An arginine sits on a loop at one edge of this site, beside a stretch of helices rich in aromatic and aliphatic side chains. It belongs to the target, a kinase-like protein from Gigaspora margarita, here paired with a 71-residue minibinder. All structures and binding effects described here were computed, not measured.

Target: MTSDSTNSNTLTDGRPSFMDPQSLKNPTYKHTTKSDIYSYGVILWEISSGHKPFPTLKRIQIAIKIYNGEREQPIKDTPPEYVELYKRCWDDEPDNRPKIEEILDFFKSYTLKKPSEGSLEKENIFKFYGHNQFRKVIY

Starting binder: MKLTPEELFLIRVQRFLKFIKARPDDDEESEKELDEIIKEITEDLLEFISKVYPDWGAKIIKRRKKKKKKQ

In silico complex, binder last:
């Protein structure tokens, strides 16, 4: 099987802020579930900060920083356990990143403390946005 | 079939990742669409954060309003 889009892993392609650094370092690196975990970590950081990663930098500058192991800094007042989670997610080494079940368990502990009440909107989002390979993991 | 809050988070992030892969080009229209998707994901996840960490959730909301005004 040839790689999808073949050269999409170059430093100037895609959205380097969210790309697995392994993909930036090796153009033929195959996307894995651990690559998704990296992206989850960046999104979790972005939520805590309220702005895009590296907002004043161009894509090539961001790609170089991520390639070299640089990451955004934690935002003041962010809960330590949230910081710890996303830092593990965006570890350069895929094997150090948490499994998806660990991320789910993190959010599950919050929901166990409070019953979920807003499921209608989430159900509609599921209905309207369709599915991809991760829907297989959920079902 | 019932989705848990953590499963909804995964679905929403996967939608973002799917969009990135489908639109590798960096044109300005794609950037705007990705910004809207991120905004939507952030708002949905903030619902959970605000329930557990209300003070922190309020700070996240304030930071997002500050960013919007800079544009």
């Amino acid at each position: 099987m040839t790689s999808d889009s073949t050269n999409s892993n170059t430093l100037t392609d895609g959205r380097p802020s969210f790309m697995d650094p392994q993909s930036l370092k090796n153009p033929t690196y195959k996307h894995t579930t651990k690559s998704d975990i990296y992206s989850y970590g960046v999104i979790l950081w972005e939520i805590s900060s309220g702005h895009k990663p590296f907002p004043t930098l161009k894509r090539i500058q961001i790609a170089i920083k991520i390639y070299n192991g640089e990451r955004e800094q934690p935002i003041k007042d962010t809960p330590p356990e949230y910081v710890e989670l996303y830092k593990r997610c965006w570890d350069d080494e895929p094997d150090n990143r948490p499994k998806i079940e660990e991320i789910l368990d993190f959010f599950k502990s919050y929901t166990l403390k409070k019953p979920s009440e807003g499921s209608l909107e989430k159900e509609n989002i599921f209905k309207f946005y369709g599915h991809n390979q991760f829907r297989k993991v959920i079902y | 079939m019932k989705l848990t809050p953590e499963e909804l988070f995964l679905i929403r992030v996967q939608r973002f990742l799917k969009f990135i892969k489908a639109r590798p080009d960096d044109d300005e229209e794609s950037e705007k669409e990705l910004d809207e998707i991120i905004k939507e994901i952030t708002e949905d996840l903030l619902e959970f954060i605000s329930k557990v960490y209300p003070d922190w959730g309020a700070k996240i909301i304030k930071r997002r309003k500050k960013k919007k005004k800079k544009q």

The binder's first helix lay across target Phe18, Tyr40, Ile43 and Leu104. Its second ran from that arginine, target Arg15, toward Tyr110, and its third reached target Asp77 and Pro79. A script chose substitutions in the binder, each time modifying the current lead, the best design so far.

## Trial 1: Positions 5, 44 and 52

Predicted affinity for the Pro5Gln + Asp44Tyr + Val52Met variant stayed about the same. Binder Val52 had touched target Tyr110, and the longer methionine also reached Phe106 and Phe107. However, the pose shifted and binder Phe9 left target Leu44 and Phe107, perhaps offsetting that gain. Positions 5 and 44 made no lasting contact, and the starting design remained the lead.

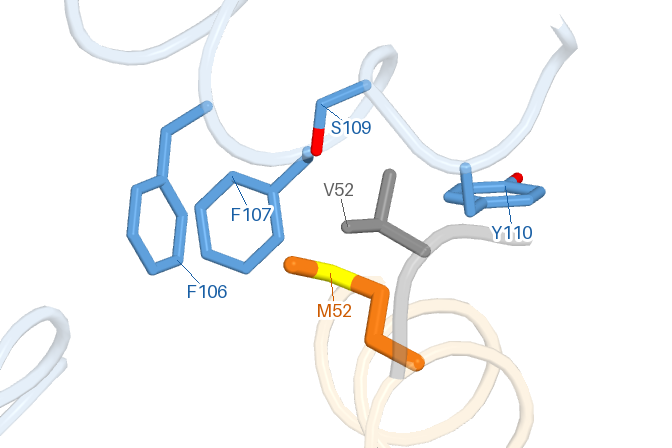
Val52Met near target Phe106, Phe107 and Tyr110, with the old side chain gray, the new one orange and target residues blue. Each close-up shows one of several predicted models, with close polar atoms joined by dashes; the text goes by what most predictions agree on, which may be fewer bonds.

## Trial 2: Positions 15, 21 and 40

The prediction placed Arg15Gln + Lys21Tyr + Glu40Gln roughly level with the current lead. Binder Lys21 had hydrogen-bonded to target His31, whereas tyrosine rested against His31 and Met19, a seemingly even trade. Binder positions 15 and 40 had no stable target partner. None was kept.

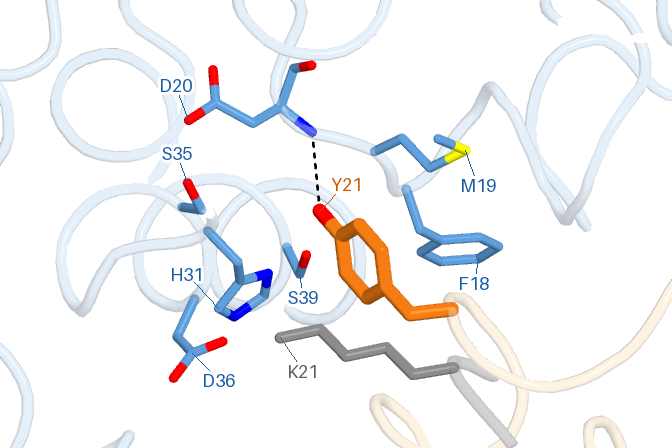
Lys21Tyr near target Met19 and His31.

## Trial 3: Positions 22 and 38

For Ala22Lys + Ile38Met, the computed verdict was favorable. Binder Ile38 had contacted target Glu46, and methionine added Ile43, plausibly because its flexible, nonpolar chain reached further. Position 22 made no consistent contact, so methionine is the likelier contributor, though it was not tested alone. Both were carried forward.

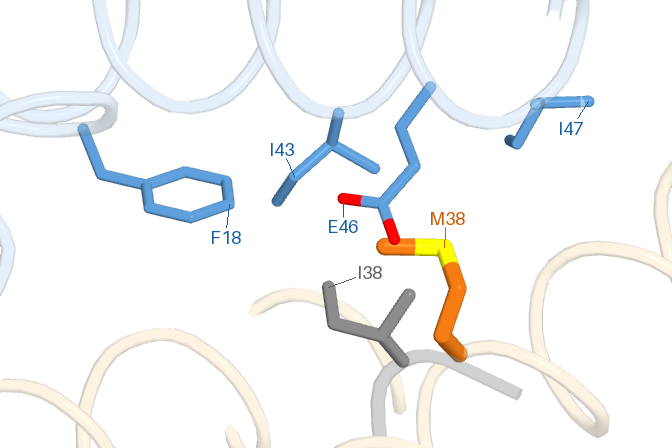
Ile38Met near target Ile43 and Glu46.

## Trial 4: Position 38

After Met38Arg, predicted affinity was sharply reduced. Arginine formed a salt bridge with target Glu46 but gave up methionine's contact with Ile43. The pose moved, breaking salt bridges from binder Lys21 to target Asp36 and from binder Asp35 to target Lys52. Nonpolar packing apparently mattered more here than pairing charges, and Met38 stayed.

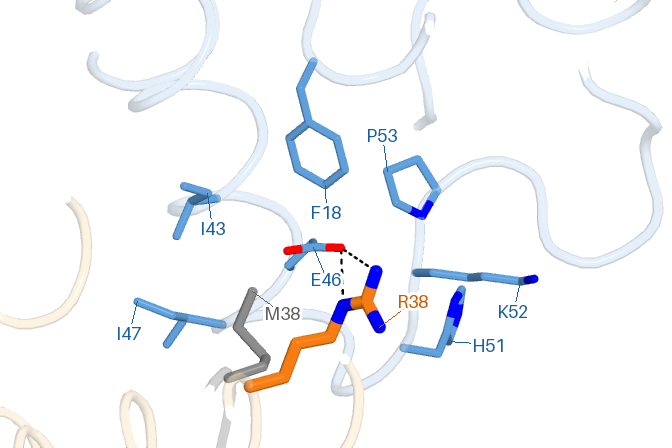
Met38Arg near target Ile43, Glu46 and Lys52.

## Trial 5: Positions 23, 35 and 48

Arg23Tyr + Asp35Glu + Phe48Trp was expected to leave the complex about as strong as before. Binder residue 23 went from grazing target Arg15 to hydrogen-bonding with it through the backbone, while residue 35 lost its salt bridge to target Lys52. Tryptophan exchanged phenylalanine's contact with target Tyr110 for Phe106 and hydrogen-bonded to the Phe107 backbone. Gains and losses may have cancelled, and the lead stood.

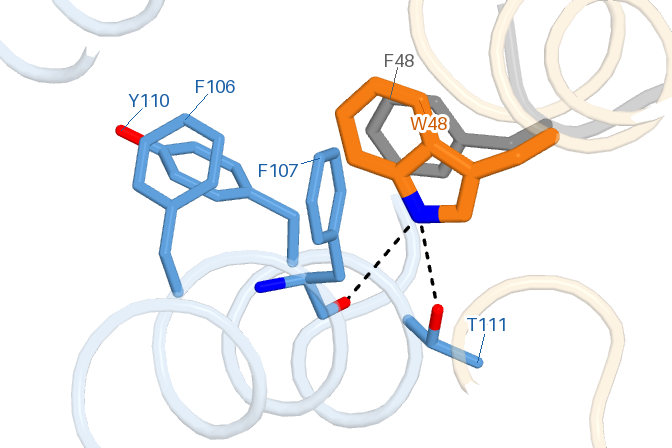
Phe48Trp near target Phe106, Phe107 and Tyr110, with the old binder laid onto the new pose.

## Trial 6: Positions 17 and 63

As far as modelled binding went, Leu17Met + Arg63Tyr was strongly detrimental. Binder Leu17 had touched target Asp36, Ser39 and Tyr40, but methionine kept only Ser39. Binder Arg63 had hydrogen-bonded to the backbone of target Ser48 and Lys76, while tyrosine merely leaned on Ser49. The pose shifted too. Either loss could have mattered, and both substitutions were dropped.

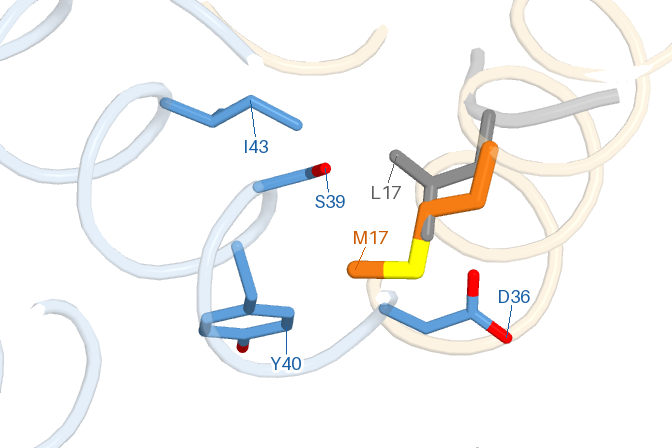
Leu17Met near target Asp36, Ser39 and Tyr40.

## Trial 7: Position 67

Predicted affinity for the Lys67Arg variant barely moved. Binder Lys67 had sat near the similarly charged target Lys52, and arginine lay against His51 instead. Rearranging this positive charge seemed to matter little, so lysine remained.

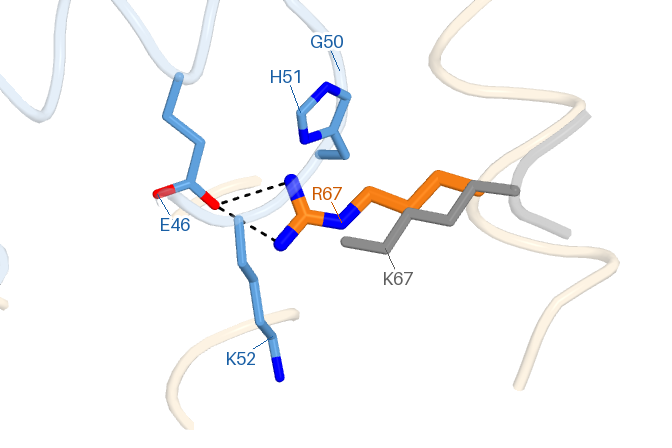
Lys67Arg near target His51 and Lys52.

## Trial 8: Positions 6, 31 and 34

The calculation put Glu6Leu + Glu31Asp + Leu34Ala above the current lead. Binder Glu6 had touched target Lys108, and leucine added Leu104, a natural nonpolar partner. Binder Asp31 preserved the salt bridges to target Arg15 and Lys52, while the small Ala34 largely withdrew from that arginine. Binder Asp35 lost its bridge to Lys52. The three were kept together, with their individual contributions unresolved.

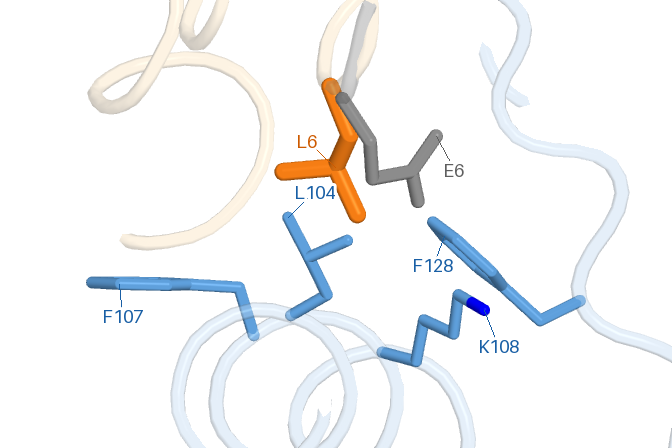
Glu6Leu near target Leu104 and Lys108, with the old binder laid onto the new pose.

## Trial 9: Positions 21 and 38

For Lys21Gly + Met38Lys, the predicted verdict was very unfavorable. Like arginine earlier, binder Lys38 paired with target Glu46 and lost Ile43, although it also reached Phe18. The pose changed, pulling binder Phe16 off target Ile43 and binder Ile20 off Phe18. Position 21 only brushed the target before and after, but glycine may have loosened its helix. The pair was discarded.

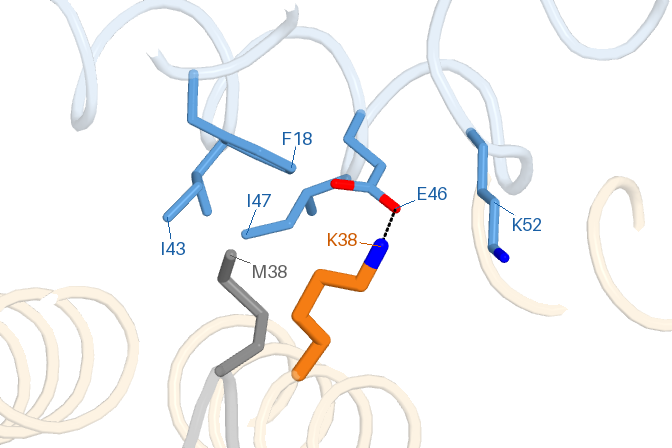
Met38Lys near target Phe18, Ile43 and Glu46.

## Trial 10: Positions 5, 17 and 52

After Pro5His + Leu17Met + Val52Ile, computed affinity was reduced. Binder Met17 kept target Ser39 and traded Ile43 for Asp36 and Tyr40. Binder Ile52 kept target Tyr110 but swapped Pro115 for Thr111, and binder Phe48 slipped off Tyr110. Position 5 still had no regular partner. These exchanges singled out no cause, and the lead was retained.

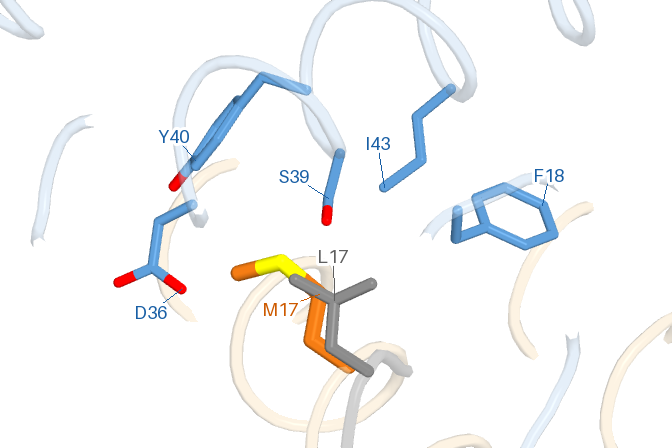
Leu17Met near target Asp36, Ser39, Tyr40 and Ile43.

## Trial 11: Position 23

Arg23Tyr, this time alone, was expected to strengthen the complex. A glancing contact with target Arg15 again became a backbone hydrogen bond. Binder Pro24 settled against target Thr12 and Gly14 and made a backbone hydrogen bond to Arg59, while binder Asp25 lost its contacts with both arginines.

The benefit probably came from repositioning the loop, perhaps helped by removing a positive charge near those arginines. Its companions in trial 5, or the different lead then, may have masked the effect. Tyr23 was carried forward.

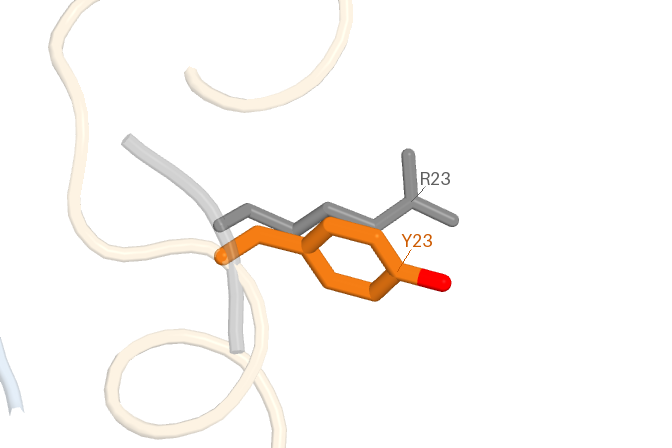
Arg23Tyr, with no target residue close enough to be drawn.

## Trial 12: Positions 20 and 63

For predicted binding, Ile20Met + Arg63Lys was detrimental. Binder Met20 kept isoleucine's partners, target Arg15 and Phe18. Binder Lys63 still hydrogen-bonded to the target Ser48 backbone but lost Ser49 and the salt bridge to Asp77. Arginine's broad guanidinium group may serve several partners better than lysine's single amine, though position 20 could share the blame. Neither was adopted.

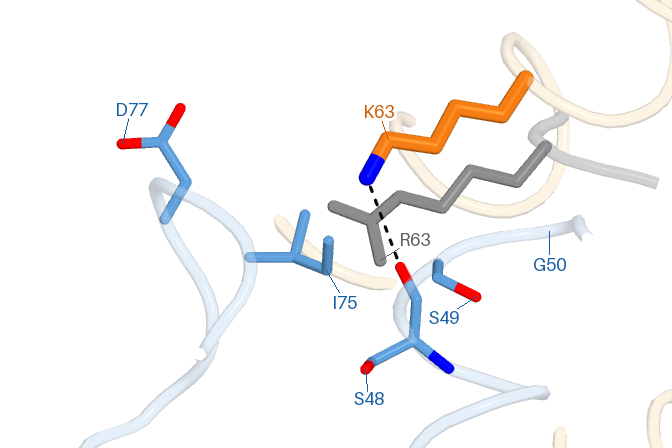
Arg63Lys near target Ser48, Ser49 and Asp77.

## Trial 13: Position 59

Predicted affinity for the Lys59Arg variant was essentially unchanged. Arginine stayed against target Asp77 but lacked lysine's salt bridge, suggesting that this particular bridge added little. Binder Lys59 stayed.

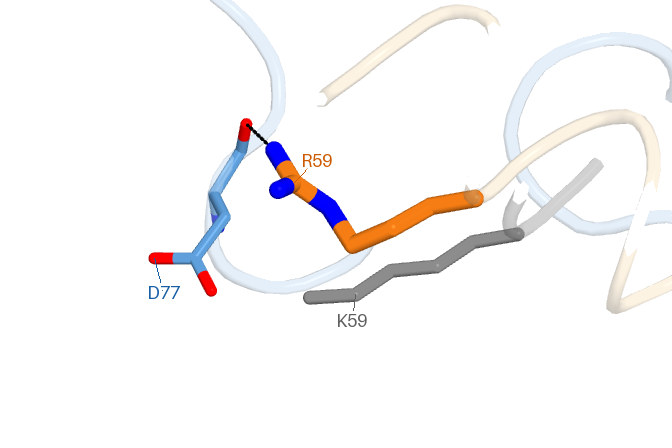
Lys59Arg beside target Asp77.

## Trial 14: Position 15

The prediction placed Arg15Gln below the current lead. Neither side chain at binder position 15 held a target contact, yet the pose shifted, separating binder Leu10 from target Ile100 and binder Arg63 from its salt bridge with Asp77. The effect was presumably indirect and dependent on context, since trial 2 included this substitution without an overall loss. The binder kept its arginine.

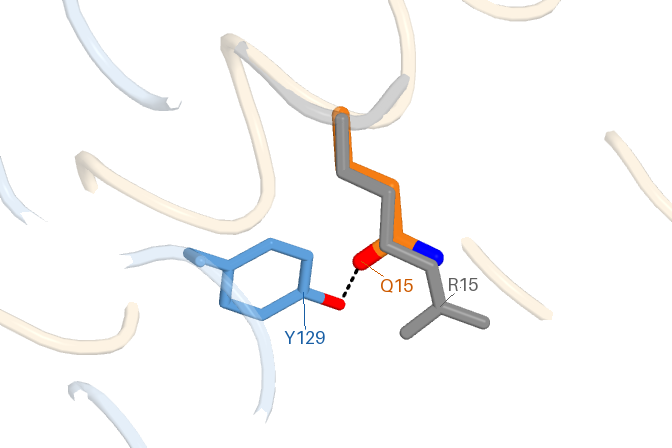
Arg15Gln near target Tyr129, with the old binder laid onto the new pose.

## Trial 15: Positions 20 and 24

For Ile20Leu + Pro24Leu, the modelled verdict was strongly unfavorable. Binder Leu20 still touched target Arg15 and Phe18. Binder Leu24, however, contacted target Asp13 in place of Thr12, Gly14 and Arg59. The pose moved, and binder Tyr23 and Ser30 lost their hydrogen bonds to target Arg15. Proline's rigid ring may have held the loop in shape, although its replacement was not tested alone. Both substitutions were set aside.

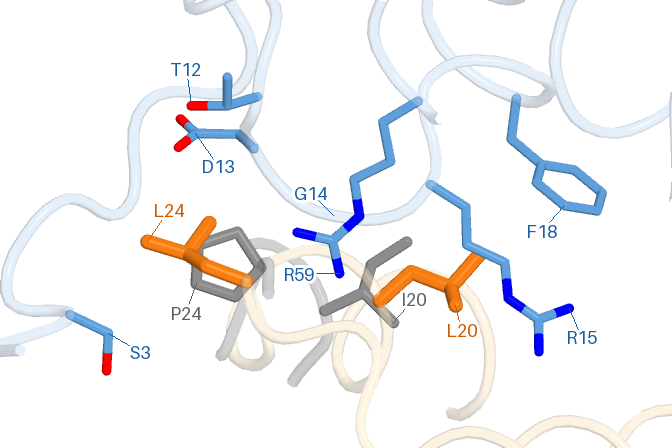
Ile20Leu + Pro24Leu near target Thr12, Asp13, Gly14, Arg15, Phe18 and Arg59.

## Trial 16: Position 45

After Leu45Val, expected affinity was about the same. The smaller valine still reached target Ile47 and Phe107, while other contacts reshuffled: binder Phe9 gained target Phe107, and binder Phe48 lost Tyr110 and Thr111. Either nonpolar residue seemed adequate, and leucine was retained.

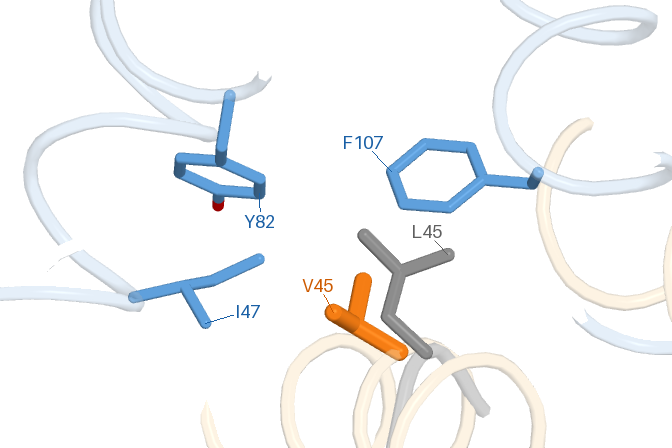
Leu45Val near target Ile47 and Phe107.

## What the target wants

The best design came from trial 11 and carried Glu6Leu + Ala22Lys + Arg23Tyr + Glu31Asp + Leu34Ala + Ile38Met. It was predicted to bind far better than the starting design, with a confidently modelled interface.

Final binder: MKLTPLELFLIRVQRFLKFIKKYPDDDEESDKEADEIMKEITEDLLEFISKVYPDWGAKIIKRRKKKKKKQ

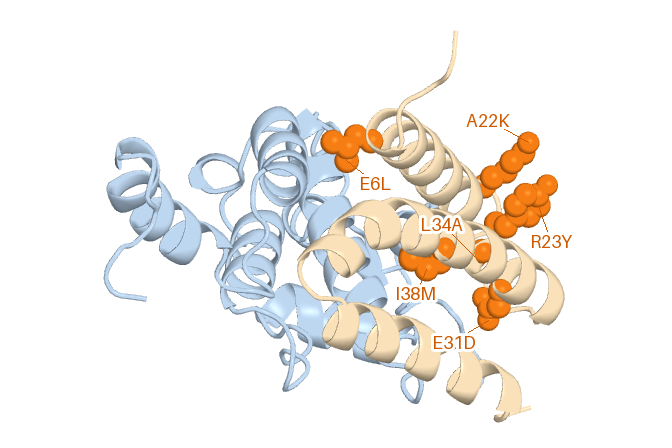
The final complex, with the target pale blue, the binder pale orange and side chains that differ from the start as orange spheres.

The predictions favor a broad nonpolar face. Binder Leu6, Phe9, Leu10, Val13, Phe16 and Ile20 covered target Phe18, Tyr40, Ile43, Ile100 and Leu104. Binder Leu45, Phe48, Val52, Tyr53 and Trp56 extended that surface across target Ile47, Phe107, Tyr110 and Pro79, although several of these positions were never varied. Position 38 appears to want an uncharged, flexible side chain such as methionine that reaches target Ile43.

Around target Arg15, the predictions favor a binder loop with Tyr23 and Pro24 making backbone hydrogen bonds, plus an acid at position 31 bridging target Arg15 and Lys52. Near target Ser48 and Asp77, they favor arginine at binder position 63.

They argue most clearly against a positive charge at position 38, even one that pairs with target Glu46. Replacing binder Leu17, Ile20, Pro24 or Arg63 also looks risky, though that evidence came from combined substitutions, and even binder Arg15, with no steady target contact, could not be assumed free to change.